# Shaping a nanobody to a DUF4258 protein

A histidine on a helix marks one edge of this site on a DUF4258 domain-containing protein from an unclassified Hyphomicrobium. Beyond it lie strands bearing tyrosines and leucines, and loops rich in charge. All structures and binding effects here were computed, and only experiments could confirm them.

Target: MEQTTFKAICELIAQRKVRVSAHAFARCSKRGILTTEVIFGAAVGSPIEDYPDYHVGPAVLVLQYDGTNLPIHALWGLEKGTTEPAVLVTVYRPDRDEWTPDFRTRRR

Starting nanobody, numbered sequentially rather than by an antibody scheme: QVQLVESGGGSVQAGGSLRLSCAASGSTSSLFRMGWFRQAPGKEREGVAALDTLTDHTYYADSVKGRFTVSLDNAKNTVYLQMNSLKPEDTALYYCAAADSLTSRFDTPEKYDYWGQGTQVTVSA

Predicted structure:
Amino acid sequence: MEQTTFKAICELIAQRKVRVSAHAFARCSKRGILTTEVIFGAAVGSPIEDYPDYHVGPAVLVLQYDGTNLPIHALWGLEKGTTEPAVLVTVYRPDRDEWTPDFRTRRR
Amino acid sequence: QVQLVESGGGSVQAGGSLRLSCAASGSTSSLFRMGWFRQAPGKEREGVAALDTLTDHTYYADSVKGRFTVSLDNAKNTVYLQMNSLKPEDTALYYCAAADSLTSRFDTPEKYDYWGQGTQVTVSA
């Protein structure tokens, strides 16, 4: 599957054109997740959902693993009308009640 | 932090209409589900309607389908609940709720992170 938003995010991260939202920073702090691990783990992550029409700007949900090899979901985006920076919008640990065991697909 | 403030509640006769509003303030760009719950005395809080902000999908409890409409004004960070054809069993304290995580179920209160104070809706026979 080809995802234009994910490719753009990875390119911007490689150029160090990244912003962590205040919300994402707070979530990382509360959950013991290092923002640097999320930023530099994105390129080896798996894009699992794409939101090209999100009103804030296009976004992609990425499955990543932190430094202790635990799953995380990171929502990455670009603000509407911009080409940079890549914005880390939020981070959370996926709930097995809401996601399949591989954390890639929503349970219905 | 996110704060939710409901308004628009009141008393109405059966068959009438009300429109509830919920204004969100604070870090609202990370709210991915917004919706409405209600609680009648002696009953558990139940999901009424919700909207997924990433996809614009809407969800409704079976008891309100066709009568209630949830909508979102992104410019005002305000979610609305238009309630038509009201029945006495719709009488309840209505709560606005929001989640900053992704979820597949709209009607599970434990999946919502922020709650308003509630606004009373009373429907008389």

Mutations always refer to the binder. Each candidate was built from, and compared with, the best design up to that point, called the working design.

## 1. D100R and R105K

In the binder's CDR3, Asp100 lay against target His23 and formed a salt bridge with Arg27, while Arg105 grazed target Glu98. The predicted hold after D100R and R105K was neither tighter nor looser, so the starting design stayed. The binder docked differently, with its Arg100 hydrogen-bonding to target Arg106 and Arg107 and its Lys105 making no lasting contact. A similar outcome can thus conceal a different interface.

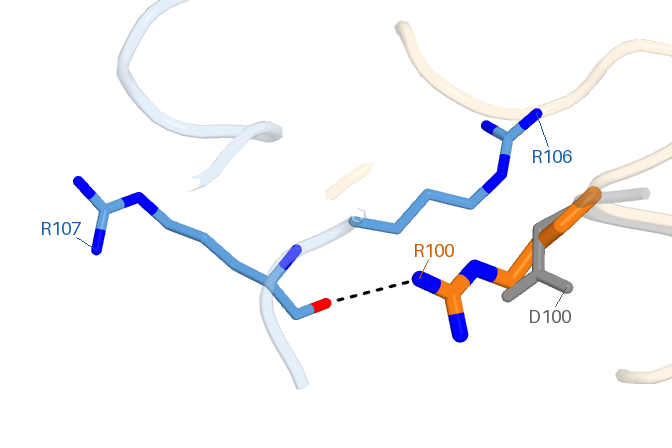
D100R near target Arg106 and Arg107, with the old binder overlaid on the new pose (old side chain gray, new orange, target residues blue). Here and below, any dashes link polar atoms that lie close in one sampled model; a bond that most other predictions lack is treated as absent in the text.

## 2. T53W and D100P

Thr53 in CDR2 brushed target Tyr54, and Asp100 paired with target Arg27. In silico, T53W with D100P lowered affinity and was dropped. No reliable pose emerged. Proline removes the charge and constrains the backbone, though the bulky tryptophan may also have mattered.

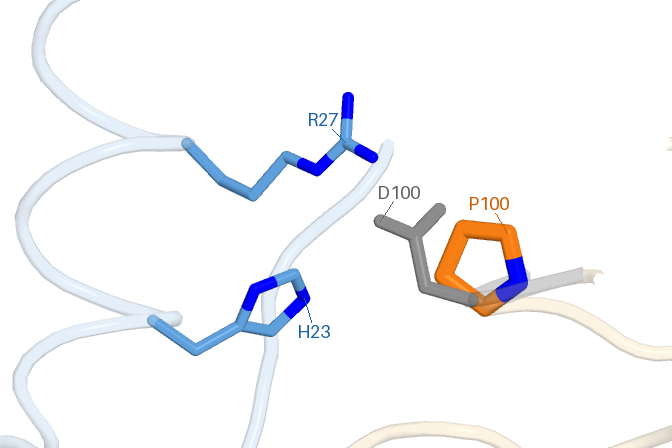
D100P overlaid on the earlier pose, beside target His23 and Arg27.

## 3. S101T and K111Y

In CDR3, Ser101 had no regular partner, whereas Lys111 formed salt bridges with target Asp95 and Glu98. Predicted binding under S101T and K111Y was impaired, and neither was kept. The placement became uncertain, perhaps because tyrosine cannot supply the positive charge those acids favor.

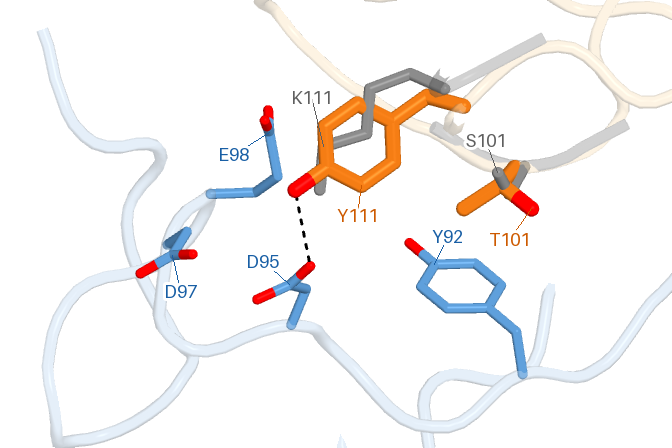
K111Y and S101T with target Tyr92, Asp95, Asp97 and Glu98.

## 4. S104G and Y114D

Ser104 in CDR3 hydrogen-bonded to target Glu98 and the Arg107 backbone; Tyr114 had no steady contact. S104G and Y114D left the modelled hold about as it was, and the working design stood. Gly104 made a backbone bond to target Asp95. New salt bridges, from binder Arg33 to Glu98 and binder Asp52 to Arg106, may have offset the lost bonds.

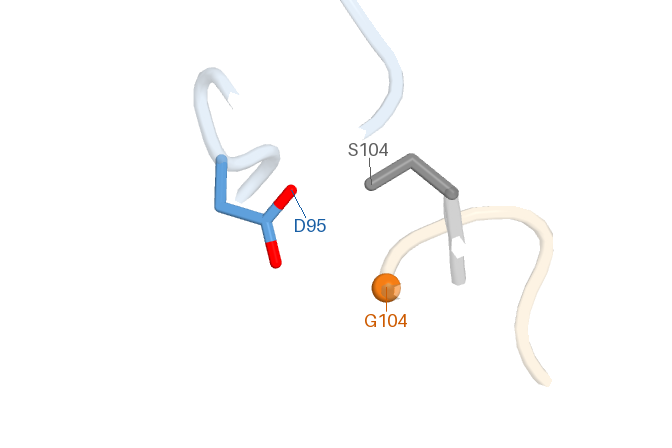
S104G near target Asp95, with the old binder overlaid on the new pose.

## 5. T55S and Y114K

Thr55 in CDR2 rested on target Tyr51, and Tyr114 remained unengaged. Introducing T55S and Y114K gave no real shift in predicted binding, so neither was adopted. Neither new residue held a contact. Binder Arg33 and Asp52 again gained salt bridges while other contacts lapsed, apparently an even trade.

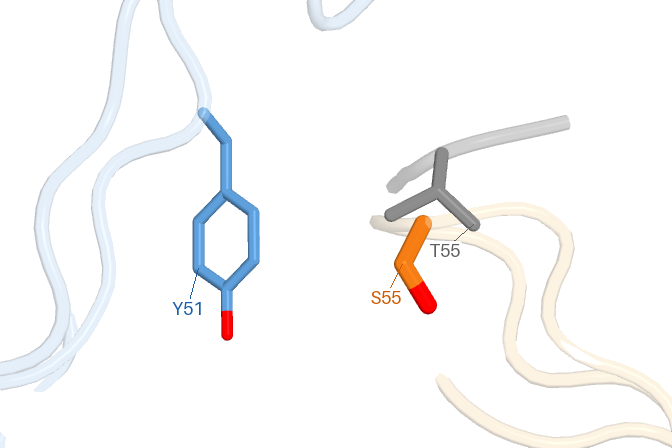
T55S beside target Tyr51.

## 6. T55S and L102I

T55S again altered the contact with target Tyr51, while L102I replaced a CDR3 leucine lying on target Leu61 and Tyr92. The computed interaction was strengthened, and this became the working design. Ile102 met target Leu75 and Tyr92, binder Phe32 gained Val89, and Ser55 only skimmed Tyr51. Isoleucine's branching may suit this hydrophobic surface, since T55S had brought no gain with its previous partner.

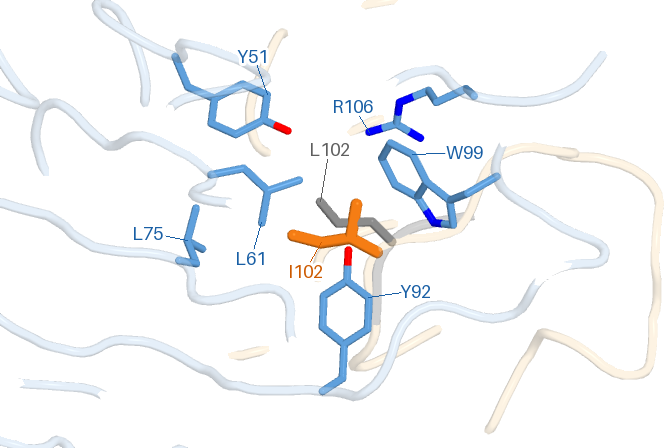
L102I among target Tyr51, Leu61, Leu75, Tyr92, Trp99 and Arg106.

## 7. D100F and I102L

Asp100 engaged target His23 and Arg27, and Ile102 covered target Leu75 and Tyr92. With D100F and I102L, the predicted hold was far looser, and both were discarded. No pose could be trusted. Leucine had been tolerated originally, which casts suspicion on the aromatic ring replacing the acid.

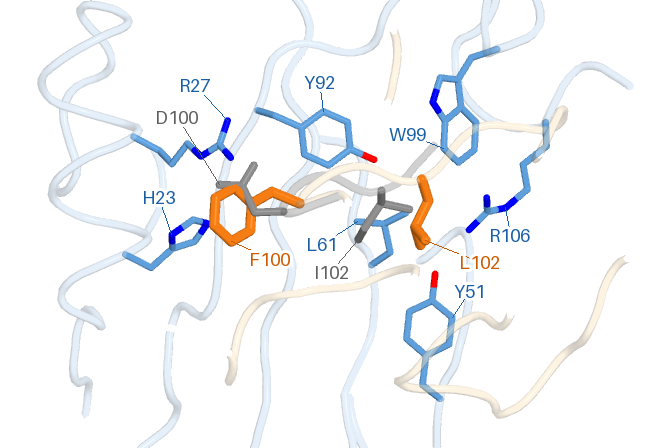
D100F and I102L overlaid on the earlier pose, with target His23, Arg27, Leu61 and Tyr92.

## 8. R33L and D113N

Arg33 in CDR1 sat near the like charge of target Arg106; Asp113 in CDR3 had no stable partner. In silico, R33L with D113N raised affinity greatly, and both were carried forward. Neither new residue made steady contact, but binder Ser29, Asn74 and Thr103 gained hydrogen bonds to target Tyr54, His55 and Glu98, respectively, as a few CDR3 contacts faded. Relief of repulsion is plausible, although R33L was never tested alone.

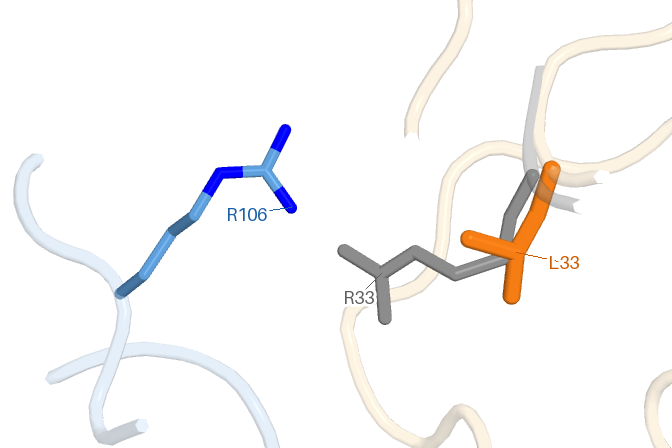
R33L near target Arg106.

## 9. L54I and R105H

Leu54 in CDR2 nestled among target Tyr51, Tyr54 and Leu75, and Arg105 leaned on target Glu98. Predicted binding under L54I and R105H was severely impaired, and the pair was rejected. No dependable pose remained. The aromatic patch may need leucine's shape, but the histidine could equally be responsible.

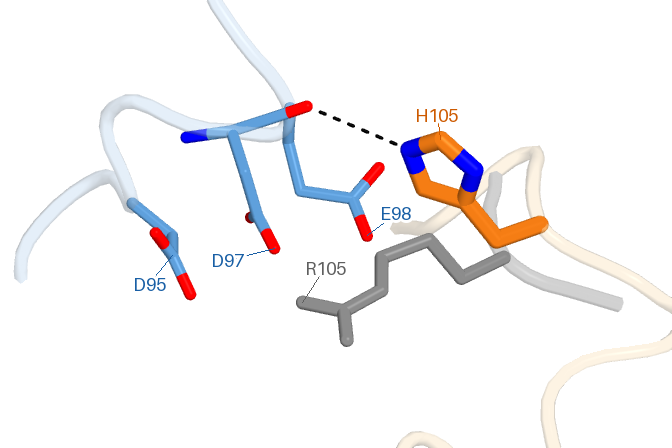
R105H with target Asp95, Asp97 and Glu98.

## 10. D100R and K111Y

Asp100 formed a salt bridge with target Arg27, and Lys111 with target Asp95 and Glu98. D100R and K111Y left the modelled hold much looser, so the working design stayed. The binder found no convincing position, probably because two complementary charges vanished together.

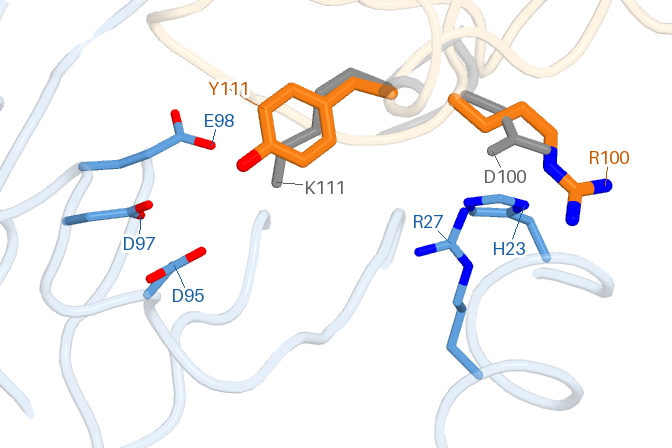
D100R and K111Y overlaid on the earlier pose, with target His23, Arg27, Asp95 and Glu98.

## 11. F32W and S55D

Phe32 in CDR1 covered target Leu75, Val89 and Thr90, and Ser55 touched target Tyr51. Introducing F32W and S55D brought a steep decline in predicted binding, and neither was retained. In a changed pose, Trp32 lay on target Tyr51, Leu61, Tyr92 and Arg106, while Asp55 hydrogen-bonded to target Tyr54 and His55. The larger ring or the added charge may not have fitted the earlier arrangement.

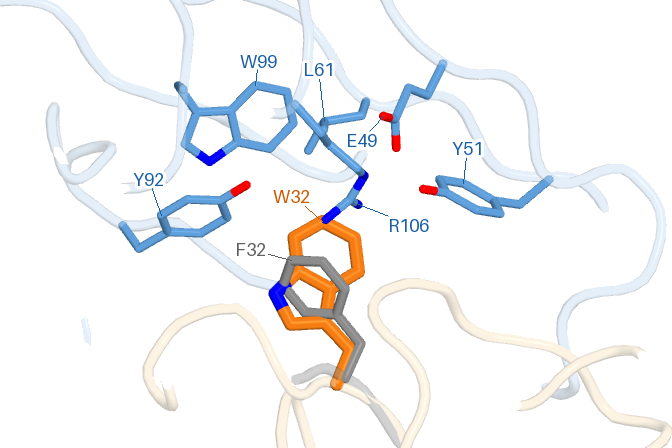
F32W near target Tyr51, Leu61, Tyr92 and Arg106, with the old binder overlaid on the new pose.

## 12. F32M and S101D

F32M replaced the same ring, and S101D replaced a serine now hydrogen-bonded to target Arg27. The computed interaction was greatly weakened, and the candidate was set aside. Met32 reached only target Leu75, although Asp101 formed salt bridges with target Arg27 and Arg31. The new ion pairs apparently could not make up for the lost packing.

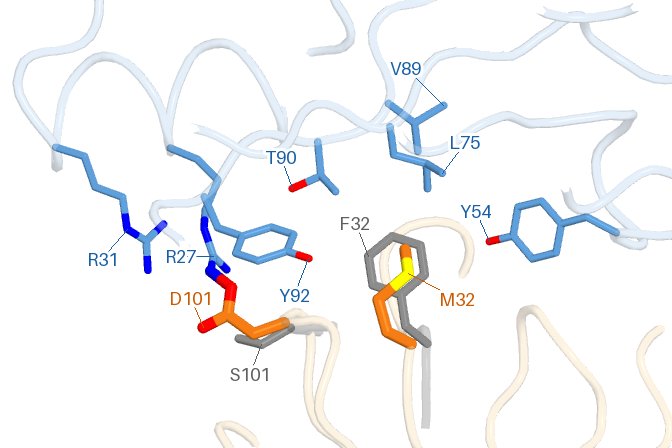
F32M and S101D with target Arg27, Arg31, Leu75, Val89 and Thr90.

## 13. D100R and S104N

Asp100 held target His23 and Arg27, while Ser104 hydrogen-bonded to target Glu98 and Arg106. After D100R and S104N, the predicted hold was far looser, and neither was kept. The binder reoriented, taking Asn104 to target Tyr54 and His55. Arg100 paired with target Glu98 but approached Arg106 and Arg108, a likely source of repulsion.

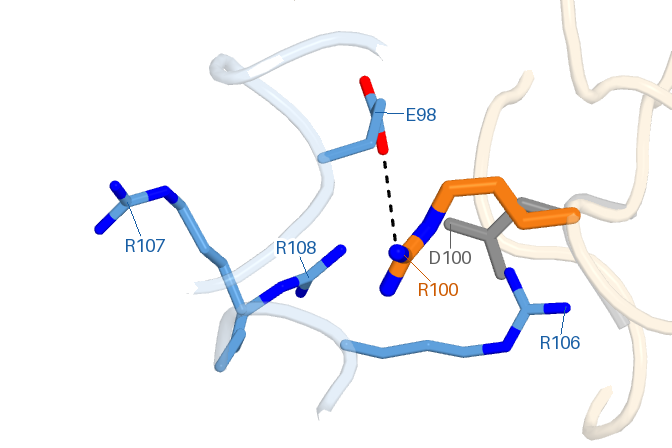
D100R near target Glu98 and Arg106 to Arg108, with the old binder overlaid on the new pose.

## 14. S101N and S104G

Ser101 hydrogen-bonded to target Arg27, and Ser104 to target Glu98 and Arg106. In silico, S101N with S104G lowered affinity sharply and was dropped. Asn101 scarcely reached Arg27, and Gly104 kept only the backbone bond to Glu98. Glycine had been tolerated earlier, so the cost may reflect the asparagine or the changed surroundings.

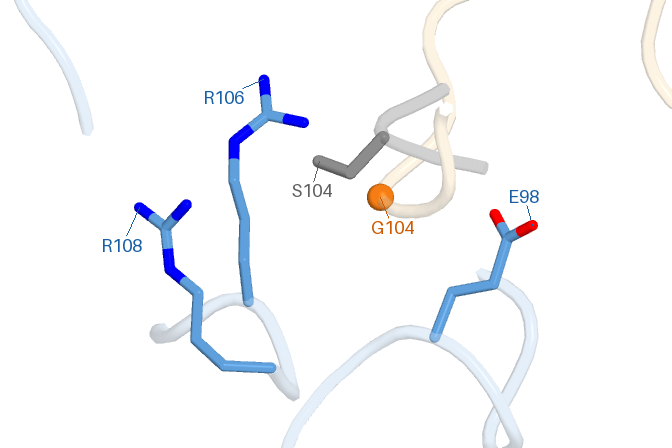
S104G with target Glu98, Arg106 and Arg108.

## 15. T103S and S104T

In CDR3, Thr103 and Ser104 both hydrogen-bonded to target Glu98, the serine also to Arg106. Predicted binding under T103S and S104T was impaired, leaving the working design unchanged. Both Glu98 bonds survived, but Thr104 merely rested against Arg106. That missing hydrogen bond may explain the decline.

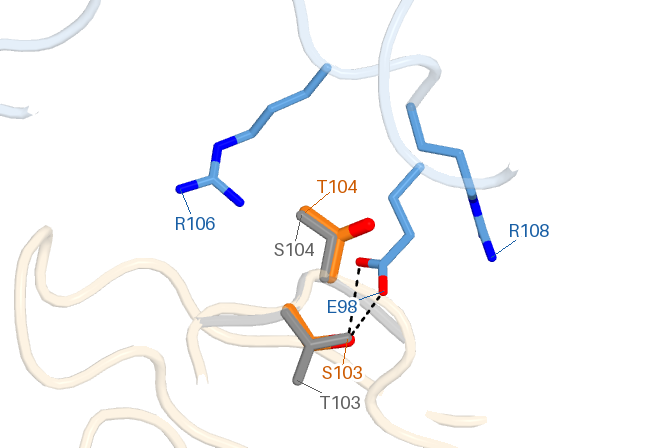
S104T and T103S with target Glu98, Arg106 and Arg108.

## 16. S30N and L54S

Ser30 in CDR1 touched target His23, and Leu54 lay among target Tyr51, Tyr54 and Leu75. S30N and L54S left the modelled hold far looser and were discarded. No credible pose was found. A small, polar serine would probably leave that hydrophobic patch poorly covered.

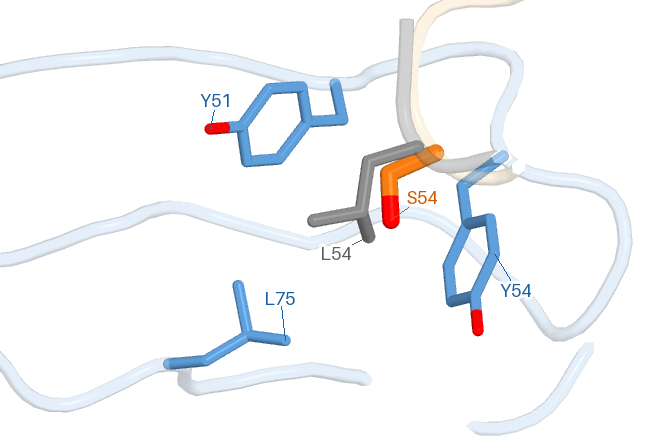
L54S overlaid on the earlier pose, with target Tyr51, Tyr54 and Leu75.

## 17. S30F and R105N

Ser30 lay against target His23, and Arg105 against target Glu98. Introducing S30F and R105N improved predicted binding, and both were kept. Phe30 spread across target Ser21, His23 and Val89. Asn105 retained Glu98 and hydrogen-bonded to target Arg108, while binder Asp52 gained a salt bridge with Arg106. Broader packing and less positive charge near these arginines may both have helped.

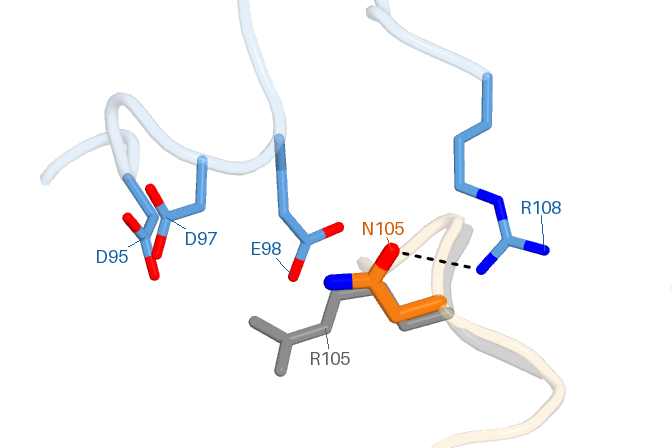
R105N with target Asp95, Asp97, Glu98 and Arg108.

## What the target wants

The best design combined S30F, R33L, T55S, L102I, R105N and D113N. It had a confidently modelled interface and far stronger predicted binding than the start.

Final sequence: QVQLVESGGGSVQAGGSLRLSCAASGSTSFLFLMGWFRQAPGKEREGVAALDTLSDHTYYADSVKGRFTVSLDNAKNTVYLQMNSLKPEDTALYYCAAADSITSNFDTPEKYNYWGQGTQVTVSA

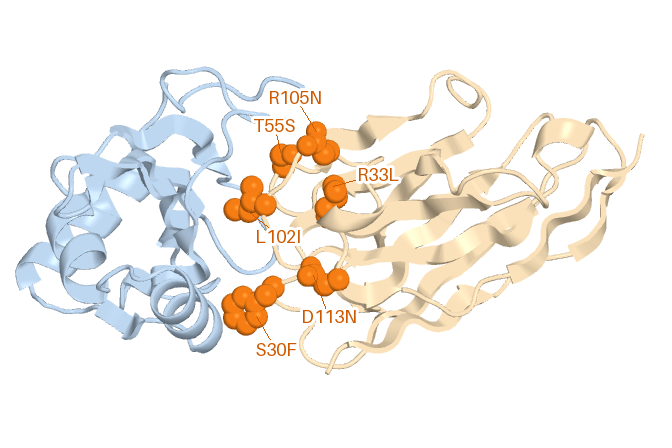
The final complex, with the target pale blue, the binder pale orange and side chains that differ from the start as orange spheres.

The predictions favor a hydrophobic center of well-matched shapes: binder Phe30 on His23 and Val89, Phe32 on Leu75 and Thr90, Leu54 among Tyr51, Tyr54 and Leu75, and Ile102 on Leu75 and Tyr92. Around it they favor complementary charges, with binder Asp100 facing Arg27, Lys111 facing Glu98, and Asp52 and Asp107 facing Arg106 and Arg108, respectively. Small polar side chains at binder positions 103 to 105 supply hydrogen bonds to Glu98 and those last two arginines.

The predictions generally disfavor positive charge near the target's arginine-rich tail, replacing binder Phe32 or Leu54, and giving up the charges of Asp100 or Lys111. Because mutations came in pairs, each of these preferences remains an inference.